# Antibody replacements against lipoprotein LpqN

The target is Corynebacterium lipoprotein LpqN.

Target sequence: MNVIAYDKSISEAPLANATAQLEQCSAMTVEVAGITQNVTTEQRPFEADASDGYAMVQTTESGDGAPLQVYTTVAEKNGVIVTIGVSTADEASIQAVNDTLDMILERV

Starting antibody, numbered sequentially along each chain: VH: QVQLVQSGAEVKKPGSSVKVSCKSSGGSKKVRRMSWVRQAPGQGLDWMGGIRLKDGKAAYAQKFQGRVTISADIFSNTAYMELNSLTSEDTAVYFCARVIGSEKRPIMDVWGQGTTVTVSS VL: QSALTQPPAVSGTPGQRVTISCSGSDSFFGRNYINWYQQFPGTAPKLLIYSNNNRPSVVPDRFSGSKSGTSASLAISGLQSEDEAEYYCAAWDNSLKEWVFGGGTQLTVL

In silico complex, binder last:
């Protein structure tokens, strides 16, 4: 679980980028070290007490049949951006991320 | 799975008040925000207001400001809507709905079964 | 004034694709996200689409939403008799801090 919190005056890019990606393109192809990867993004419910925010699962498939899933949530509250991610999409790990977000936002 | 169960139907006289309850149960987390929406017979949906259960902070549609009071009991996971000075125009089905999402992008995703309030002389 | 406008009725036959429109003022519609609700007679509304085009997992994939300019659309492909219901668009108005609903559209399956 990776947690980053910072004043939004430093960067608003995480919310702006997530909004654009979810509204315009939910599937894309990228190349990493000459290997083609298919990335899909699926929005998940966002339930935290925040002024703005998103939750999503990104799935990366590289053709070897071993997909990577990353759950990411981004929230803004009181001028603070909080980003939490985990390299899995199982429901227990998603719940743990969402609980951690709730605890952080109570202190912001 | 969250469920919202509302109090039963009521018949009221003009000038009286009504208080409708909405109890949440189920799901992995407590309900944090609730809205109230009403629907007069043959009419559309009309938002009345909402509440944050944690601290009881309520907000109201301008149309209902001054006549409606929305409150909550966090220990019983119950929200209440009280509408005063009833007239026949308040005859409607009153729904509660769970609100998820951020303040900028709220979503009413789970609804109670509705409470019919009939105001007649 | 931020009213959402829907046609009062649309109809289709089983297997068809139908669309239900929702329009509003330029200032309101360009800034707010559209949700869609299905309501059967005597029941509560059910969320079909949130934030313009997102479908809850329990909703069949033949329901889809889109938004372009000052108009949003709910599309129903492979129309079924059980889709006969009232459909509402809705948005949270971030300026007024109020929910706004369209007037509803009755879908009839012929």
């Amino acid at each position: 679980m990776n947690v980053i919190a910072y004043d939004k005056s430093i960067s608003e890019a995480p919310l702006a980028n997530a909004t654009a990606q979810l509204e315009q393109c939910s599937a894309m192809t990228v190349e990493v070290a000459g290997i083609t990867q298919n990335v899909t993004t699926e929005q998940r419910p966002f339930e935290a007490d925040a002024s703005d925010g998103y939750a999503m699962v990104q799935t990366t498939e590289s053709g070897d049949g071993a997909p990577l899933q990353v759950y990411t949530t981004v929230a803004e509250k009181n001028g603070v951006i909080v980003t939490i991610g985990v390299s899995t999409a199982d429901e227990a790990s998603i719940q743990a991320v969402n609980d951690t977000l709730d605890m952080i936002l109570e202190r912001v | 799975q969250v469920q919202l169960v509302q109090s039963g139907a009521e018949v009221k006289k003009p000038g009286s008040s009504v208080k409708v309850s909405c109890k949440s149960s189920g799901g992995s987390k407590k309900v944090r925000r609730m809205s109230w929406v009403r629907q007069a017979p043959g009419q559309g949906l009309d938002w009345m207001g909402g509440i944050r259960l944690k601290d009881g902070k309520a907000a109201y549609a301008q149309k209902f400001q001054g006549r409606v009071t929305i409150s909550a009991d966090i220990f019983s996971n119950t929200a209440y809507m009280e509408l005063n000075s009833l007239t026949s125009e308040d005859t409607a089905v009153y729904f509660c709905a769970r609100v998820i999402g951020s303040e900028k992008r709220p979503i009413m995703d789970v609804w109670g079964q509705g409470t019919t309030v009939t105001v007649s002389s | 004034q931020s009213a959402l406008t829907q046609p009062p009725a649309v109809s289709g036959t089983p297997g068809q694709r139908v669309t239900i429109s929702c329009s509003g003022s330029d200032s309101f519609f360009g800034r707010n996200y559209i949700n869609w609700y299905q309501q059967f007679p005597g029941t509560a509304p059910k969320l079909l689409i949130y934030s313009n085009n997102n479908r809850p997992s329990v909703v069949p994939d033949r329901f889809s939403g889109s938004k372009s300019g000052t108009s949003a659309s709910l599309a129903i492909s492979g129309l079924q008799s059980e889709d006969e219901a009232e459909y509402y668009c809705a948005a949270w108005d971030n300026s007024l801090k109020e929910w706004v609903f369209g007037g509803g559209t009755q879908l009839t399956v012929l």

All structures and binding effects here are computed predictions, not measurements.

## Heavy-chain Arg32 to His and Glu103 to Met

Is this design worse at binding than the parent sequence?

Result: Yes, far worse, as predicted. Arg32 paired with target Asp102, and Glu103 made a backbone hydrogen bond to target Ala50. No reliable pose emerges to show which replacement matters.

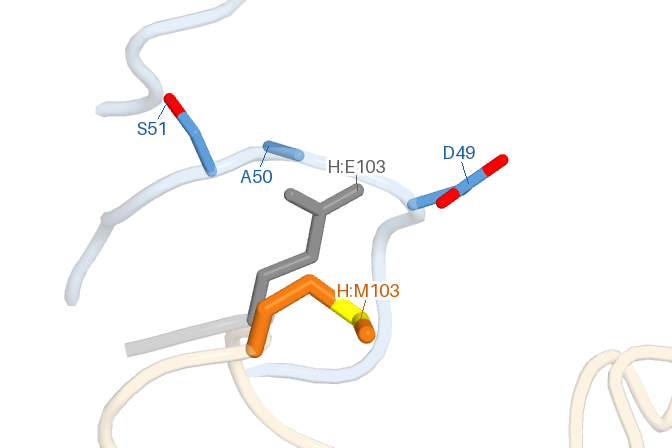
Heavy-chain Glu103 to Met beside target Asp49, Ala50 and Ser51 (old side chain gray, new orange, target blue). Here and below, any dashes link polar atoms that lie close in one sampled model; a bond that most other predictions lack is treated as absent in the text.

## Heavy-chain Arg32 to Lys

Which way does binding move?

Result: Predicted binding barely moves. Lysine loses the hydrogen bond to target Glu47's backbone but, still positive, keeps the Asp102 salt bridge.

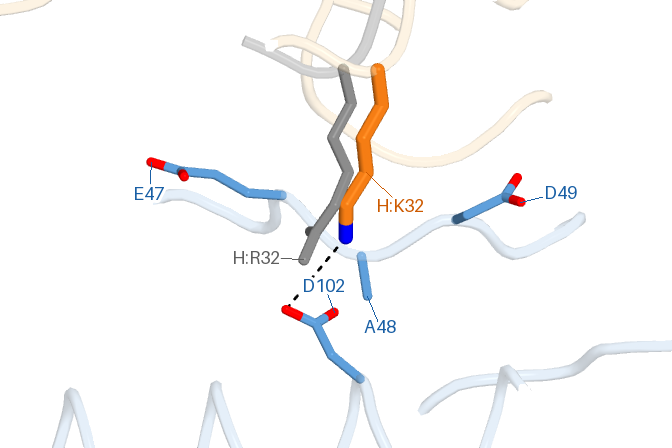
Heavy-chain Arg32 to Lys near target Glu47, Asp49 and Asp102.

## Heavy-chain Arg52 to Gln and Glu103 to Ala

Should we worry about these replacements?

Result: Yes, binding is predicted to worsen. Neutral glutamine cannot reproduce Arg52's salt bridge with target Asp49, but without a dependable pose the cause stays uncertain.

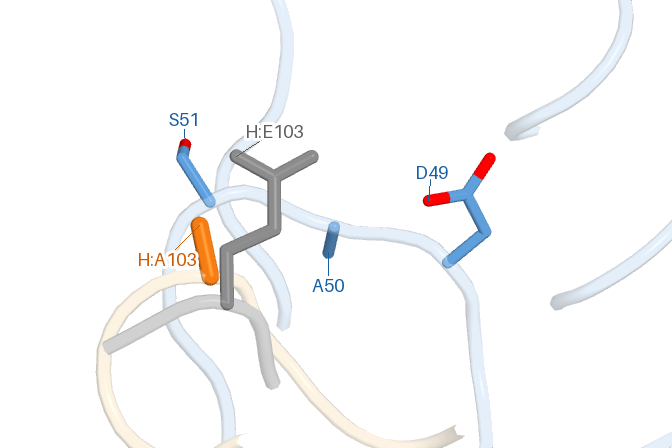
Heavy-chain Glu103 to Ala beside target Asp49, Ala50 and Ser51.

## Heavy-chain Arg32 to Lys, Lys54 to His, Glu103 to Gly and Arg105 to Tyr

Is this a weaker or stronger partner?

Result: Much weaker, the model suggests, again with no trustworthy pose. Glycine may loosen the loop that bonds to the target's backbone, though its effect is not isolated.

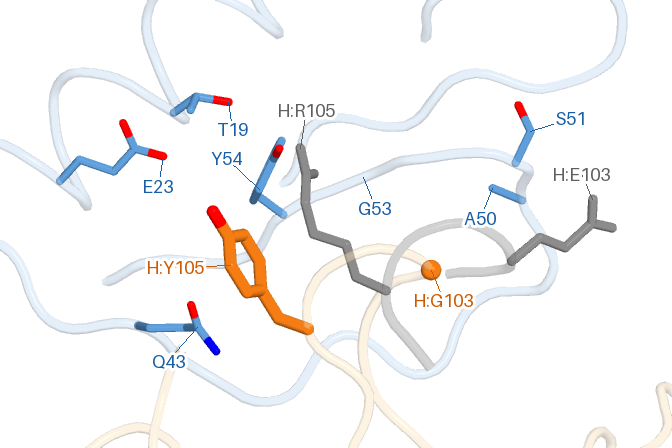
Heavy-chain Arg105 to Tyr and Glu103 to Gly near target Ala50, Ser51 and Tyr54.

## Heavy-chain Ser28 to Thr and Arg105 to Tyr

Would this design be preferred over the parent sequence?

Result: Yes, it is predicted to bind better and becomes the parent sequence. Arg105's bonds to target Asp52 and Tyr54 disappear, tyrosine only grazes the surface, and Thr28 makes no lasting contact. The contacts do not explain the gain.

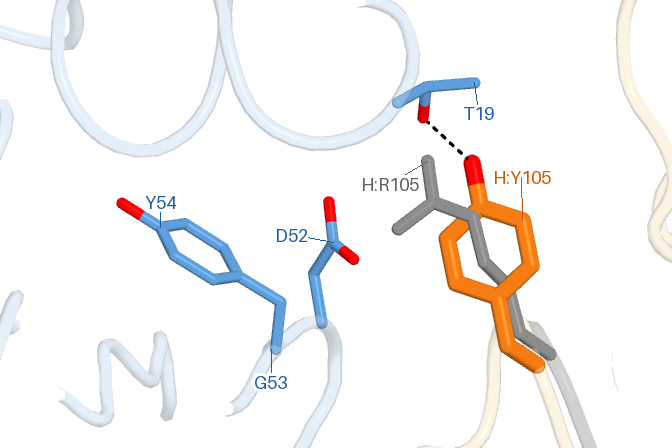
Heavy-chain Arg105 to Tyr near target Asp52, Gly53 and Tyr54.

## Heavy-chain Lys29 to Arg and Ile100 to Thr; light-chain Tyr33 to Leu and Tyr50 to Arg

Does this design bind worse?

Result: Yes, predicted binding is worse. The pose shifts, and heavy-chain position 29 keeps its salt bridge with target Glu47 but loses Asp102. Light-chain Arg50 gains one with target Glu42, apparently too little to compensate.

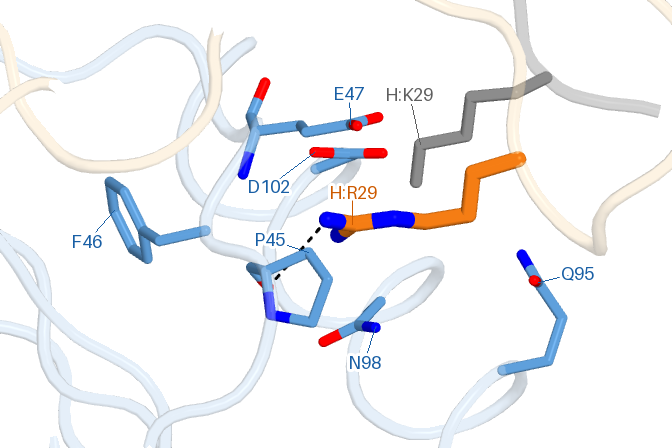
Heavy-chain Lys29 to Arg near target Glu47, Asn98 and Asp102.

## Heavy-chain Thr28 to Arg; light-chain Tyr33 to Gly, Asn52 to Thr and Asn53 to Ile

In which direction does binding change?

Result: Upward, in the prediction, and all four carry forward. In a shifted pose, Arg28 reaches a target helix that threonine missed, bonding with Gln95 and Asp99. Its length and charge plausibly help, but the light-chain replacements, which hardly contact the target, may also contribute.

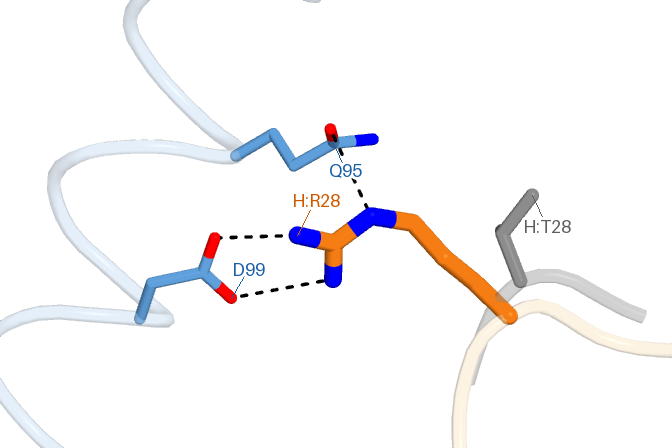
Heavy-chain Thr28 to Arg beside target Gln95 and Asp99.

## Heavy-chain Arg98 to Ser and Ile100 to Val

Might these replacements wreck binding?

Result: No, they seem to leave predicted binding alone. Arg98 only brushed target Glu47, and valine rests against that residue as isoleucine did.

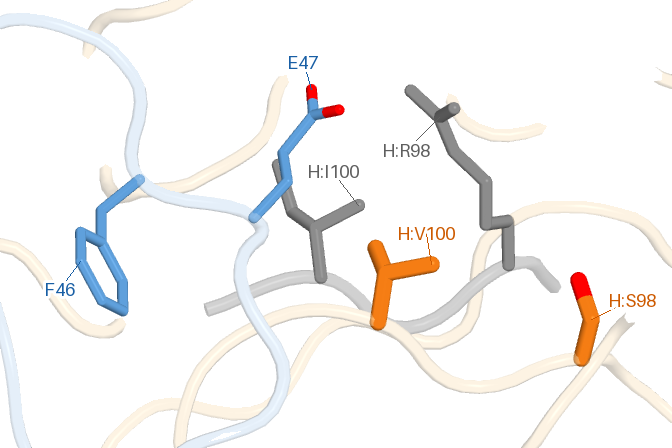
Heavy-chain Ile100 to Val and Arg98 to Ser near target Phe46 and Glu47.

## Heavy-chain Arg28 to Ser, Lys29 to Arg and Met108 to Ile; light-chain Arg31 to Lys

Does the partnership weaken or strengthen?

Result: Neither, by prediction. Heavy-chain Ser28 and light-chain Lys31 give up salt bridges with target Asp99 and Asp52, respectively. Heavy-chain Arg29 retains both Asp99 and Asp102, perhaps enough to hold the helix.

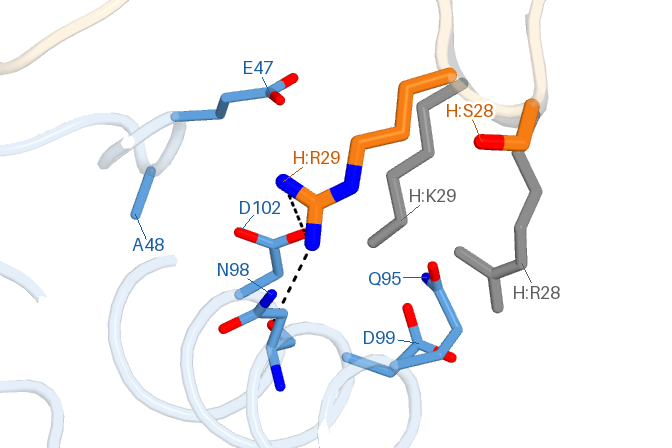
Heavy-chain Lys29 to Arg and Arg28 to Ser near target Gln95, Asp99 and Asp102.

## Heavy-chain Arg32 to Gln and Glu103 to Val; light-chain Arg31 to Lys and Tyr50 to Phe

Is this design preferable for engaging the target?

Result: No, the parent sequence is predicted to bind better. Val103 retains backbone bonding and Phe50 touches more of the target. However, Gln32 and Lys31 lose salt bridges with target Asp102 and Asp52, which may together outweigh that.

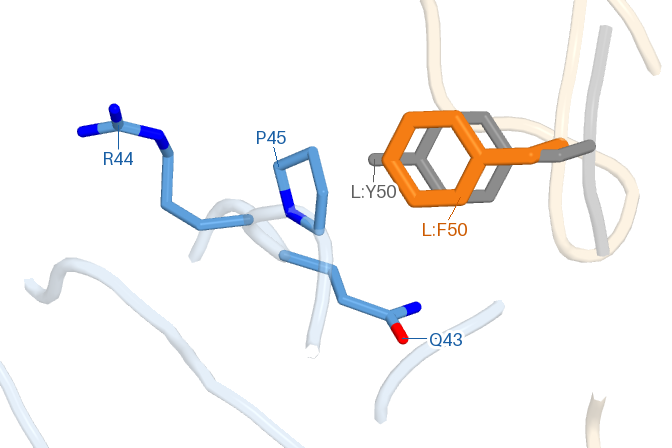
Light-chain Tyr50 to Phe beside target Gln43, Arg44 and Pro45.

## Heavy-chain Arg32 to Gly; light-chain Arg31 to Thr and Ile53 to Val

Is binding poorer than the parent sequence's?

Result: Yes, it is computed to be poorer. Both arginines' salt bridges vanish, and neither smaller residue supplies a steady contact instead. Val53's new packing against target Glu23 apparently cannot offset this.

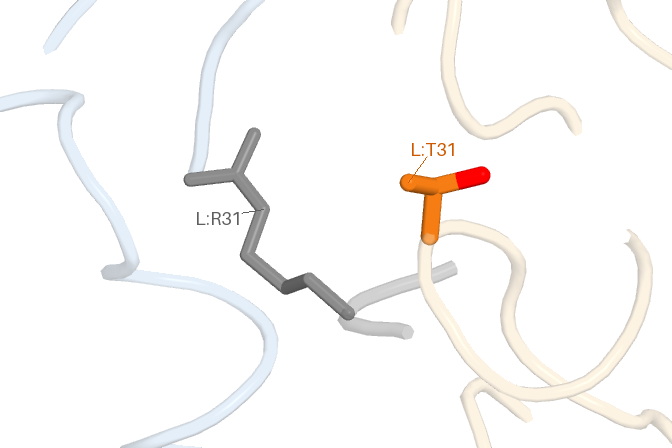
Light-chain Arg31 to Thr, with the old binder overlaid on the new pose and no target residue near enough to draw.

## Heavy-chain Arg32 to Leu

Where does binding go?

Result: Predicted binding improves, and leucine is kept. It gives up arginine's bonds to target Glu47 and Asp102 and packs against Asp49. Meanwhile, heavy-chain Lys29 takes over the Glu47 backbone bond, and heavy-chain Arg52 pairs with target Asp49. Leucine may supply useful bulk while letting neighbouring positive residues serve these sites.

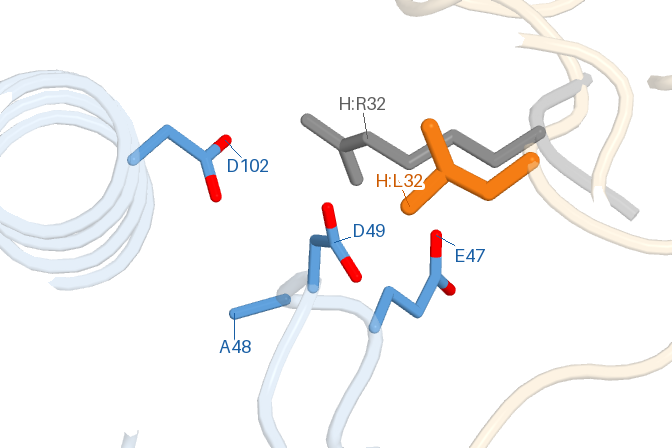
Heavy-chain Arg32 to Leu near target Glu47, Asp49 and Asp102.

## Heavy-chain Ser102 to Pro; light-chain Phe29 to Met and Asn54 to Thr

Is there cause for concern?

Result: No, binding is expected to improve, and all three are kept. Proline adds target Gly53 to serine's Phe46 and Asp52 contacts. Thr54 preserves the hydrogen bond to target Gln43, while Met29 makes no steady contact. No single replacement can be credited.

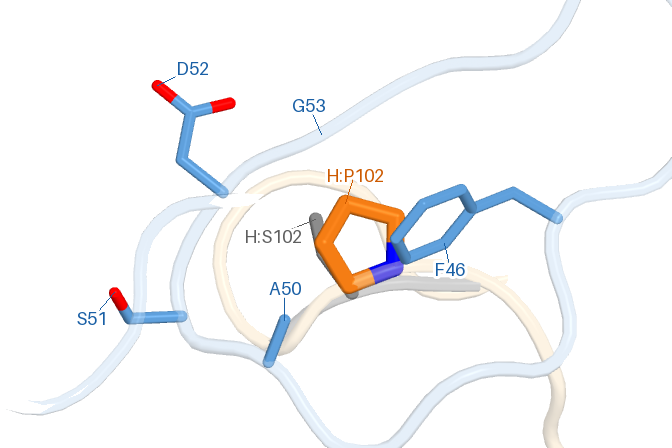
Heavy-chain Ser102 to Pro beside target Phe46, Asp52 and Gly53.

## Heavy-chain Pro102 to Ser and Met108 to Ile

Is this partner stronger or weaker?

Result: Apparently neither, in the model. Serine loses target Gly53 but keeps Phe46 and Asp52, and position 108 stays out of contact. Proline therefore looks dispensable.

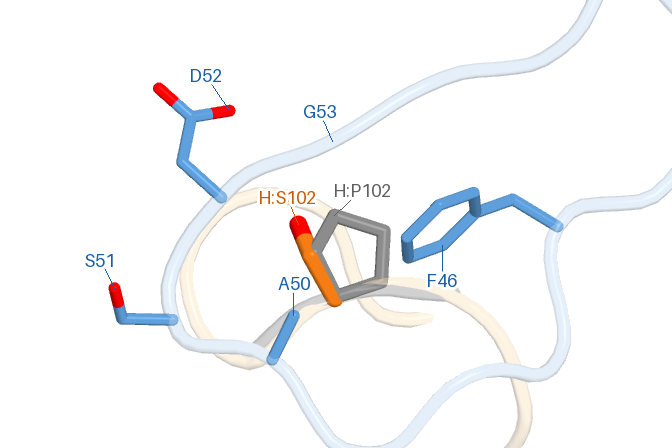
Heavy-chain Pro102 to Ser beside target Phe46, Asp52 and Gly53.

## Heavy-chain Lys29 to Phe and Tyr105 to Phe; light-chain Gly33 to Phe and Tyr50 to Val

Should this design displace the parent sequence?

Result: No, the parent sequence is predicted to bind far better. The pose shifts, and Phe29 packs against target Gln95, abandoning lysine's bonds to Glu47 and Asp102. An uncharged ring probably suits this acidic patch poorly, though the other replacements may share responsibility.

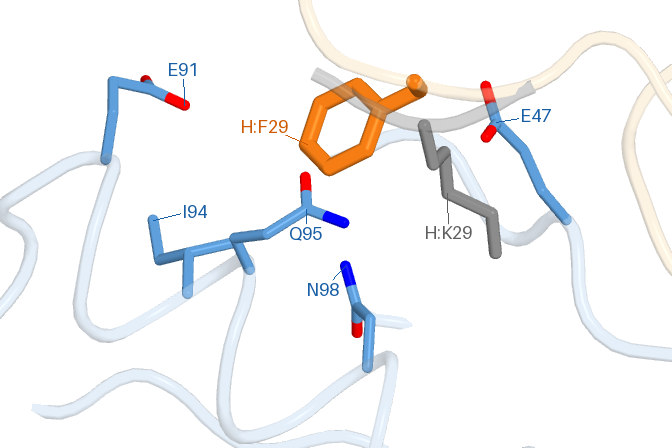
Heavy-chain Lys29 to Phe near target Glu47, Gln95 and Asn98, with the old binder overlaid on the new pose.

## Heavy-chain Pro102 to Ser; light-chain Pro56 to Met and Trp99 to His

Does binding suffer?

Result: No, predicted binding is comparable. Serine again loses only target Gly53, and neither light-chain position holds a contact before or after.

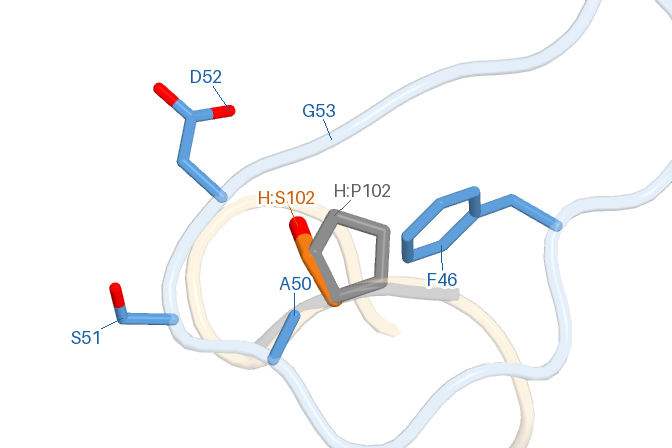
Heavy-chain Pro102 to Ser near target Phe46, Asp52 and Gly53.

## What the predictions favor

The best design is predicted to bind far better than the start. It carries heavy-chain Arg28, Leu32, Pro102 and Tyr105, and light-chain Met29, Gly33, Thr52, Ile53 and Thr54.

Final sequence: VH: QVQLVQSGAEVKKPGSSVKVSCKSSGGRKKVLRMSWVRQAPGQGLDWMGGIRLKDGKAAYAQKFQGRVTISADIFSNTAYMELNSLTSEDTAVYFCARVIGPEKYPIMDVWGQGTTVTVSS VL: QSALTQPPAVSGTPGQRVTISCSGSDSFMGRNGINWYQQFPGTAPKLLIYSTITRPSVVPDRFSGSKSGTSASLAISGLQSEDEAEYYCAAWDNSLKEWVFGGGTQLTVL

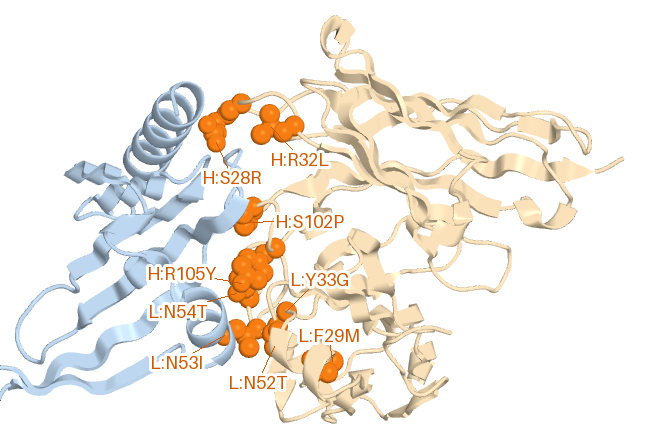
The final complex, target pale blue and binder pale orange, with changed side chains as orange spheres.

The predictions favor positive side chains facing the target's acidic residues: heavy-chain Arg28 and Lys29 at helical Asp99 and Asp102, and heavy-chain Arg98, Arg52 and Lys104 at Glu47, Asp49 and Asp52. Not every charge is needed. Heavy-chain Arg28 and Arg98 were each replaced in comparable designs, and leucine outperforms arginine at heavy-chain position 32.

Heavy-chain Gly101, Glu103 and Lys104 hold the target's backbone at Phe46, Ala50 and Ser51. Alongside them, isoleucine or valine suits heavy-chain position 100, and proline or serine suits 102. Small polar light-chain Thr52 and Thr54 bond with target Glu23 and Gln43.

Avoid an aromatic ring at heavy-chain position 29, and be wary of replacing heavy-chain Glu103, despite its like charge near target Asp49. Every design with either change has weaker predicted binding, although neither was tried alone.